How does a small protein grip a surface where greasy side chains sit right beside arginines? It has to cover the hydrophobic part without stranding the charges. That was the problem posed to a nanobody by this site on a response regulator receiver domain protein from Mobiluncus curtisii.

The target sequence: MRVAIIDDDAFARDAMKTLLGRVDGITVSWTVGTASEALARLNQDETAQPQVFLVDISMPGMNGIELVRRLHVLSPTSAVIMISVLTRADKIREAFRAGATGYFVKEDDPALIAENLGKALAGELVFSLRVPGN

The starting nanobody: QVQLQESGGGLVQAGGSLRLSCAASGIFIQFLDVAWYRQTPGKQRERIAIIRSEGRIEYVDSVKGRFTISRDDAKNTMYLQMNSLIPEDTAVYYCNLQQTTDLGVRNFWGRGTQVTVSS

The two are predicted to dock like this:
């Protein structure tokens, strides 16, 4: 399973890459800090495309929800999973309307996230056990 | 796995009331459109009420003013309050969650609960 990580926090990107890299059957294809870099990577034909995108929807600059929408249209067989700090429920609703397949918080156990990637790729909606306040 | 389970159906006399409940697991209803459908034998399943994820509520004319859809996001449960029931309301009632995107609609369905209204 090929996974890409999009998060403007370099520490969070490196931590998630390391933790997922320890899981059998998971390969981290690339990690990027911006939505623009993610879209540029999708235009490259030199490597196998990611099957799962982990997107931080709390990124400043380009709206992470717009990246979710673009990935859903450009890579419709892939799964787009939101990972964020706890945020408002309306942002999460917008991301699901954009085509997201799941939502986790950064405080979630990376092992829980890894277990659910296959379910998301199979078309199941996957969720953190934590429900955002609002 | 996403599971939706209806309860509160049964037999009721015309003019009576019922409250249907639908508990969700494996999904949080607060992020999706929530709806109730009904089906009579030999007919297609009909959406009778919906709460859009942004909060807008719609009813079909045949139930408007008699039925009220609501949601309790903390309990992960949606409801249908049915008042002034008539025999034509006899059907299997289904709860439904919808994810609507630019590429289409993904649906999740309950198992259904029978409502029978006697005259």
């Amino acid at each position: 399973m090929r996974v890409a990580i999009i998060d403007d926090d370099a520490f969070a990107r490196d931590a998630m890459k390391t933790l997922l890299g320890r899981v059998d059957g998971i390969t981290v294809s690339w990690t990027v800090g911006t939505a623009s870099e993610a879209l540029a990577r999708l235009n490259q034909d030199e490597t196998a495309q990611p099957q799962v995108f982990l997107v931080d929807i709390s990124m400043p600059g380009m709206n992470g929800i717009e990246l979710v929408r673009r990935l859903h249209v450009l890579s419709p067989t892939s799964a787009v999973i939101m990972i964020s700090v706890l945020t408002r429920a309306d942002k999460i609703r917008e991301a699901f309307r954009a085509g997201a397949t799941g939502y986790f918080v950064k405080e979630d156990d990376p092992a829980l996230i890894a277990e659910n990637l296959g379910k998301a790729l199979a078309g199941e909606l996957v969720f953190s056990l934590r429900v955002p306040g609002n | 796995q996403v599971q939706l389970q209806e309860s509160g159906g049964g037999l009721v006399q015309a003019g009576g009331s019922l409250r249907l409940s639908c508990a969700a697991s494996g999904i949080f209803i607060q992020f999706l459109d929530v709806a109730w459908y009904r089906q009579t034998p030999g007919k297609q399943r009909e959406r009778i009420a919906i709460i859009r994820s942004e909060g807008r509520i719609e009813y079909v004319d045949s139930v408007k003013g008699r039925f009220t859809i609501s949601r309790d996001d903390a309990k992960n449960t949606m409801y249908l309050q049915m008042n002034s029931l008539i025999p034509e309301d006899t059907a299997v009632y289904y709860c439904n969650l919808q994810q609507t995107t630019d590429l289409g609609v993904r649906n999740f369905w309950g198992r259904g609960t029978q409502v029978t209204v006697s005259s």

All structures and outcomes here were computed from predicted interfaces rather than measured. Numbering runs sequentially along each chain, not by an antibody scheme.

At the outset, the binder's CDR1 lay across a patch including target I92, F96, L125 and F127. CDR2 met target R93 and R97, and CDR3 stretched from target H72 to L125.

## Position 99

We began in CDR3, with Q to H at position 99. The glutamine hydrogen-bonded to the backbone of target F96 and A100 and leaned on F96. After this replacement, the binder showed a predicted gain in affinity, and the mutant became the current lead.

Histidine kept those contacts and also reached target L125, although binder Q30 lost a backbone hydrogen bond to target R93. The ring probably added packing while still doing the polar job.

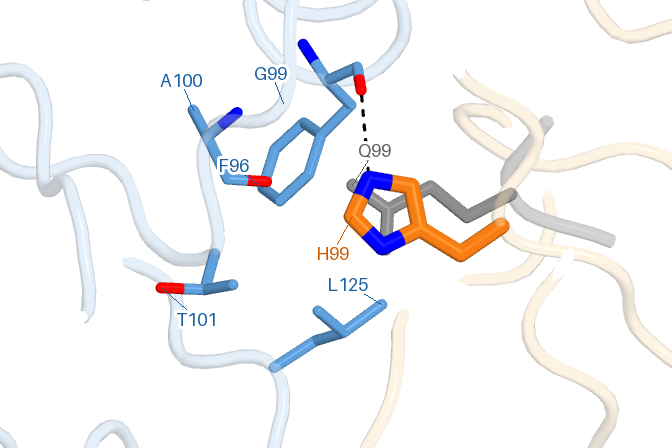
Q to H at position 99, with the old side chain gray, the new one orange, and target residues including F96, A100 and L125 blue. Only one of the repeated predictions is pictured each time, with dashes for its possible hydrogen bonds; some don't hold up in repeat predictions, and the text doesn't count them.

## Position 31

Next came F to W at position 31, in CDR1, where phenylalanine nestled among target A89, I92, R93, F96 and V131. The replacement seemed to diminish predicted affinity sharply, and it was dropped.

The mutant could not be placed reliably on the target. Perhaps the indole was too big for this hollow.

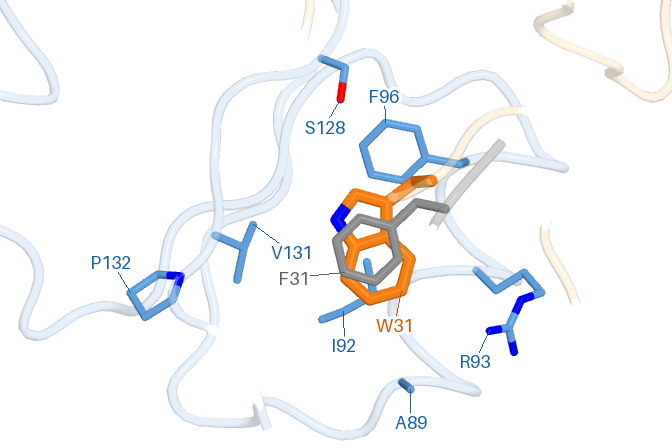
F to W at position 31, beside target I92, R93 and F96.

## Position 107

N to H at position 107 changed a CDR3 residue with no persistent target contact. For this mutant, predicted affinity rose, and it took over as the current lead.

Histidine made no lasting contact either. Binder Q30 regained its bond to target R93, but no direct contact explained the gain.

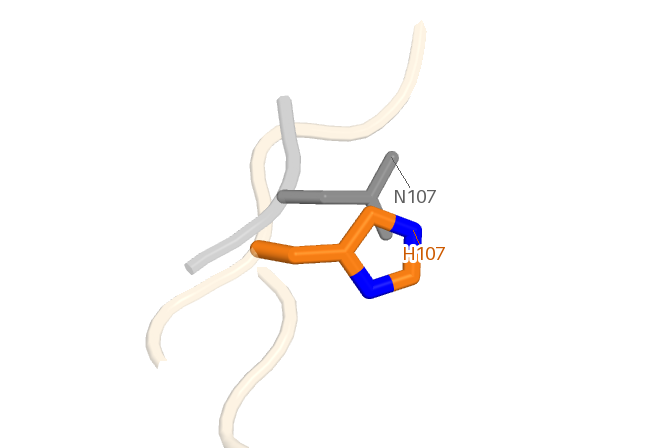
N to H at position 107, with no target residue near enough to draw.

## Position 101

Then came T to I at position 101, in CDR3. The threonine hydrogen-bonded to target H72 and rested against G99. The replacement appeared highly detrimental to modelled binding, so threonine stayed.

No trustworthy complex emerged. Isoleucine is branched like threonine but larger and without a hydroxyl, so either crowding or the missing hydrogen bond could have mattered.

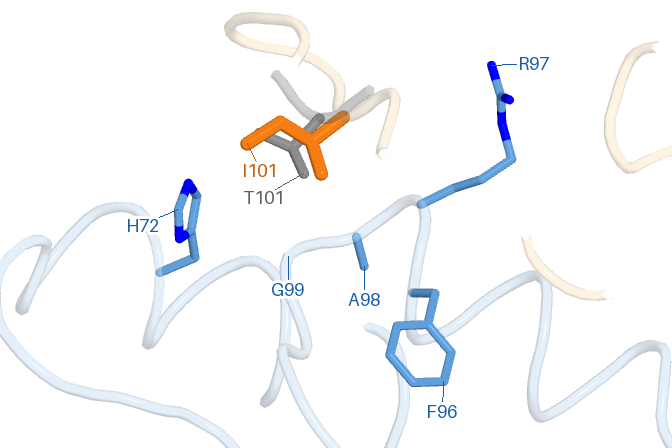
T to I at position 101, near target H72 and G99.

## Positions 101 and 106

This mutant combined T to P at position 101 with R to Q at position 106. Threonine engaged target H72 and G99, while the CDR3 arginine lay against target G123 and hydrogen-bonded to its backbone. In predicted binding, the advantage went overwhelmingly to the current lead.

The binding arrangement was left uncertain. Proline removes a hydroxyl and constrains the loop, and glutamine lacks arginine's reach and charge; either might have been responsible.

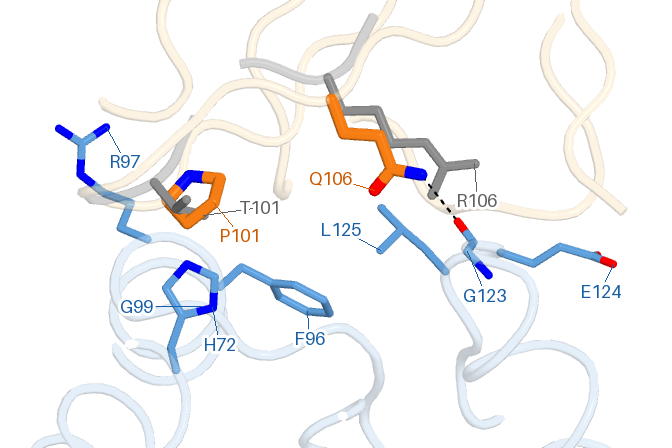
T to P at position 101 and R to Q at position 106, with target H72, G99 and G123.

## Position 31

F to L at position 31 replaced the ring that touched target A89, I92, R93, F96, F127 and V131. In the predictions, the mutant looked like neither a better nor a worse binder than the current lead, which stayed.

Leucine touched target I92, Y103, F127 and P132. Binder F28 gained target Y103 and P132, binder L32 shifted from target L125 to F96, and binder H99 lost L125. Repacking by the neighbours may have offset the smaller side chain.

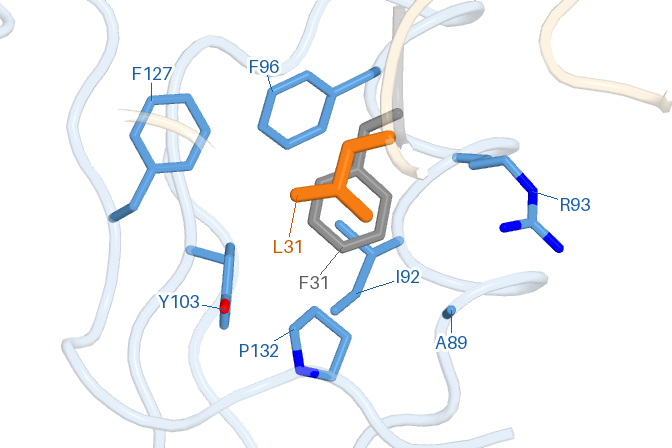
F to L at position 31, among target I92, Y103, F127 and P132.

## Position 101

T to Y at position 101 again changed the threonine facing target H72 and G99. After this replacement, the binder showed a large loss in computed affinity, and the current lead stood.

There was no dependable structure to inspect. Tyrosine carries its hydroxyl at the end of a long ring, which suggested that this spot needed compactness, and that a hydroxyl alone would not do.

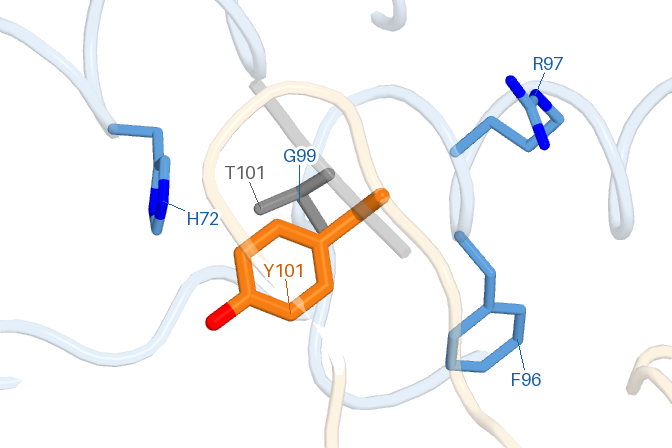
T to Y at position 101, near target H72, R97 and G99.

## Positions 99 and 103

Here H to Q at position 99 came with L to R at position 103, both in CDR3. Histidine bonded to the backbone of target F96 and A100 and touched the target's F96, T101 and L125; leucine lay on target H72. The pair seemed to diminish predicted affinity and was not kept.

Glutamine retained the hydrogen bonds but packed only against F96, while arginine touched target H72 and P76. Undoing the earlier histidine gain was a plausible cause, though arginine's share could not be separated.

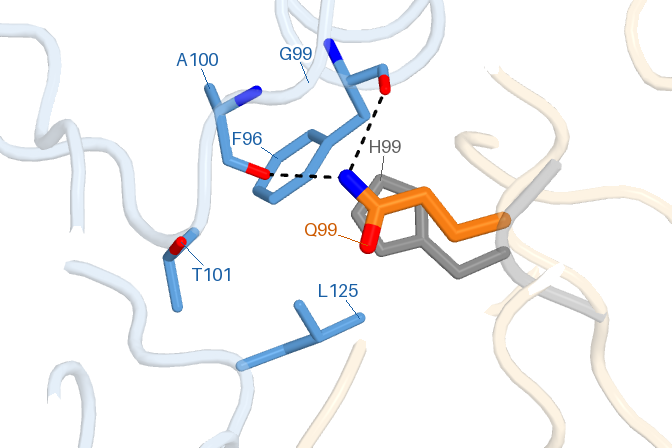
H to Q at position 99, with target F96, A100, T101 and L125.

## Position 31

F to M at position 31 put a flexible chain in place of the ring surrounded by target A89, I92, R93, F96, F127 and V131. Predicted affinity fell steeply relative to the current lead, and phenylalanine remained.

No convincing placement was found. Since leucine had been tolerated, hydrophobicity alone was apparently insufficient; methionine may have lacked the necessary shape.

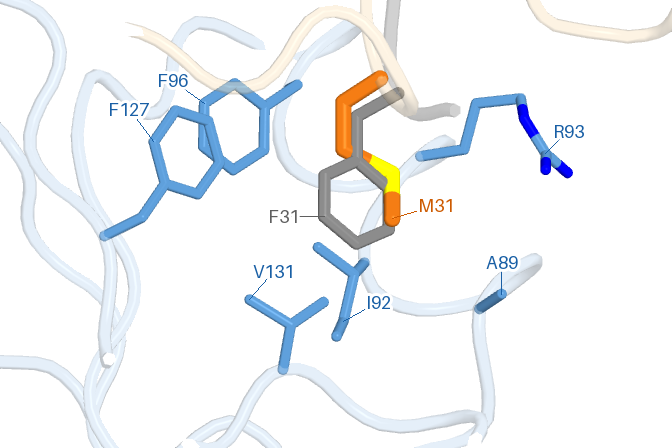
F to M at position 31, among target I92, F96 and F127.

## Position 106

R to L at position 106 changed the arginine that bonded to the backbone of target G123. The replacement appeared severely detrimental to predicted binding and was discarded.

The complex could not be modelled with confidence. Leucine's side chain cannot donate a hydrogen bond, so an anchor for CDR3 may have been lost.

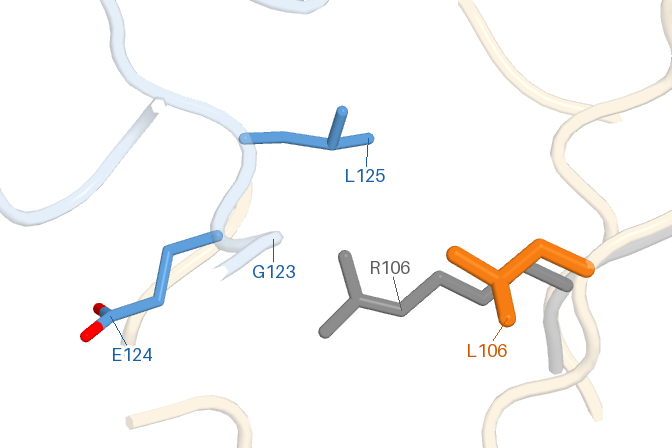
R to L at position 106, beside target G123, E124 and L125.

## Position 32

Back in CDR1 came L to F at position 32, where leucine touched only target L125. In computed binding, the advantage went to the mutant, which became the current lead.

Phenylalanine spanned target F96, L125 and F127, although binder H99 let go of L125. The broader ring probably covered this aromatic patch more fully.

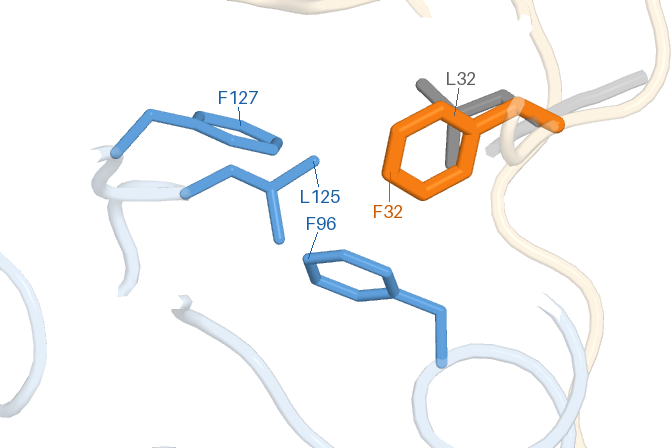
L to F at position 32, with target F96, L125 and F127.

## Positions 32 and 103

F to L at position 32 was paired with L to R at position 103. The phenylalanine contacted target F96, L125 and F127, and the leucine target H72. As modelled, this mutant looked like a far worse binder than the current lead, and it was set aside.

Binder L32 reached only L125, while R103 still touched H72. Lost aromatic packing likely contributed, but the arginine, never tried alone, may also have cost something.

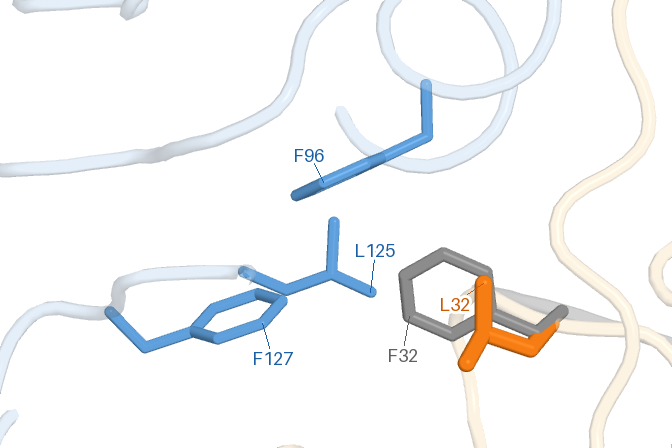
F to L at position 32, with target F96, L125 and F127.

## Position 26

G to W at position 26 added bulk to CDR1 where glycine merely grazed target L125 and F127. Afterward, the binder showed about the same predicted affinity as the current lead, so glycine stayed.

Tryptophan only brushed the same residues, while binder R106 picked up packing against target G123. The position was probably too peripheral for size to matter.

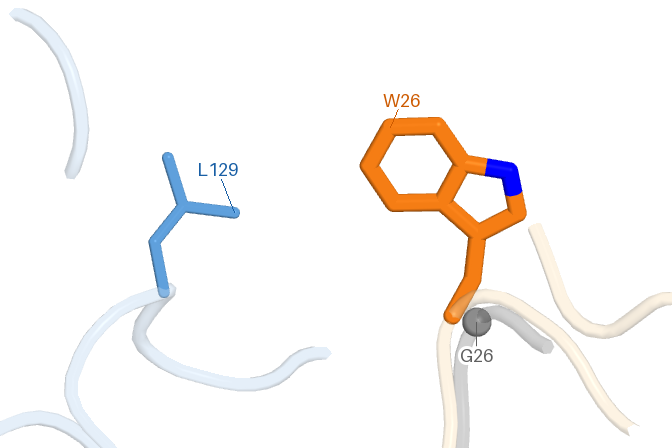
G to W at position 26, near target L129.

## Position 32

F to V at position 32 exchanged the ring lying on target F96, L125 and F127 for a short, branched side chain. This seemed to diminish modelled affinity greatly, and the current lead held.

Valine scarcely reached L125. Binder H99 and R106 gained packing against target L125 and G123 respectively, apparently too little to make up for the missing ring.

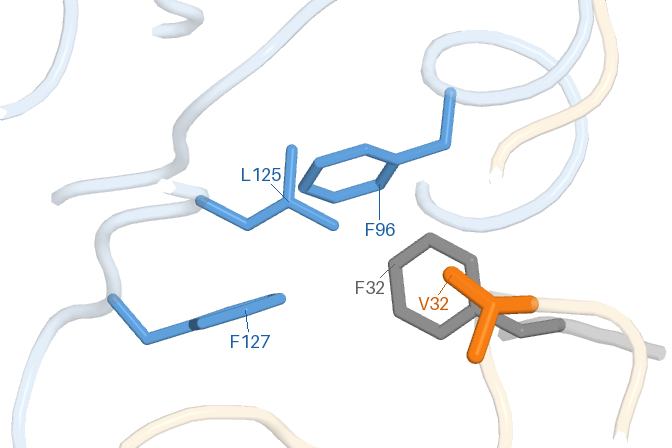
F to V at position 32, with target F96, L125 and F127.

## Positions 31 and 53

F to L at position 31 came with S to D at position 53, in CDR2. Phenylalanine touched target A89, I92, R93, F96 and F127. Serine lay against target R93, made a backbone hydrogen bond to it, and also bonded to R97. For this mutant, predicted affinity rose, making it the current lead.

Leucine contacted target I92, R93, F96, F127 and P132, and binder F28 also gained P132. Aspartate kept the R93 contacts and formed a salt bridge with R97, although framework R71 of the binder now sat near the like-charged R93. Leucine alone had been neutral in an earlier lead, so the salt bridge was a plausible contributor, but aspartate was never tested separately.

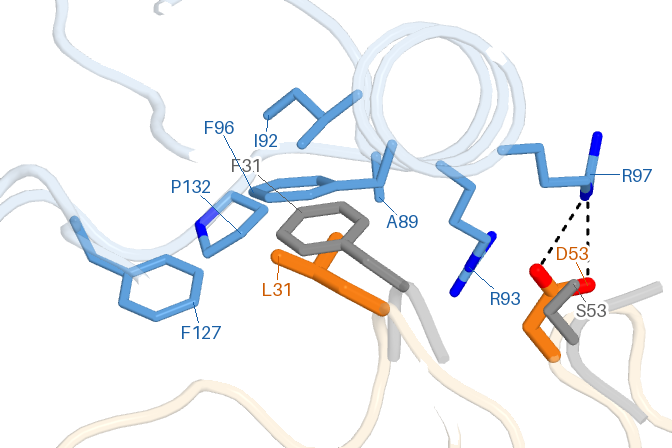
F to L at position 31 and S to D at position 53, with target I92, R93, F96, R97 and F127.

## What the predictions favored

That mutant was the best overall, predicted to bind far better than the start. It carried F to L at position 31, L to F at 32, S to D at 53, Q to H at 99 and N to H at 107.

Its sequence: QVQLQESGGGLVQAGGSLRLSCAASGIFIQLFDVAWYRQTPGKQRERIAIIRDEGRIEYVDSVKGRFTISRDDAKNTMYLQMNSLIPEDTAVYYCNLQHTTDLGVRHFWGRGTQVTVSS

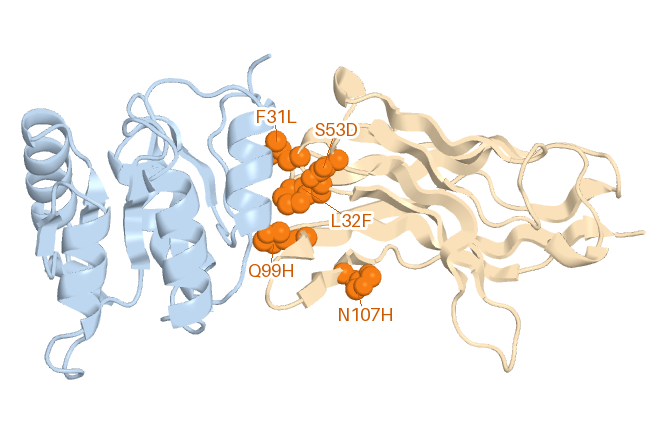
The whole final complex, with the target pale blue, the binder pale orange and the changed side chains as orange spheres.

In this confidently modelled interface, binder I27, F28, L31, F32 and F108 covered the hydrophobic patch, while binder D53 and D102 formed salt bridges with target R97 and R69 respectively.

So what did this target want? The predictions favored phenylalanine at binder position 32, leucine or phenylalanine at 31, and, at least alongside L31, aspartate at 53. In CDR3 they favored histidine at 99 and arginine at 106 to bond to the target's backbone, a small polar threonine at 101, and, for unclear reasons, histidine at 107. They argued against shrinking position 32, placing tryptophan or methionine at 31, enlarging 101, or trading the arginine at 106 for a hydrophobic leucine.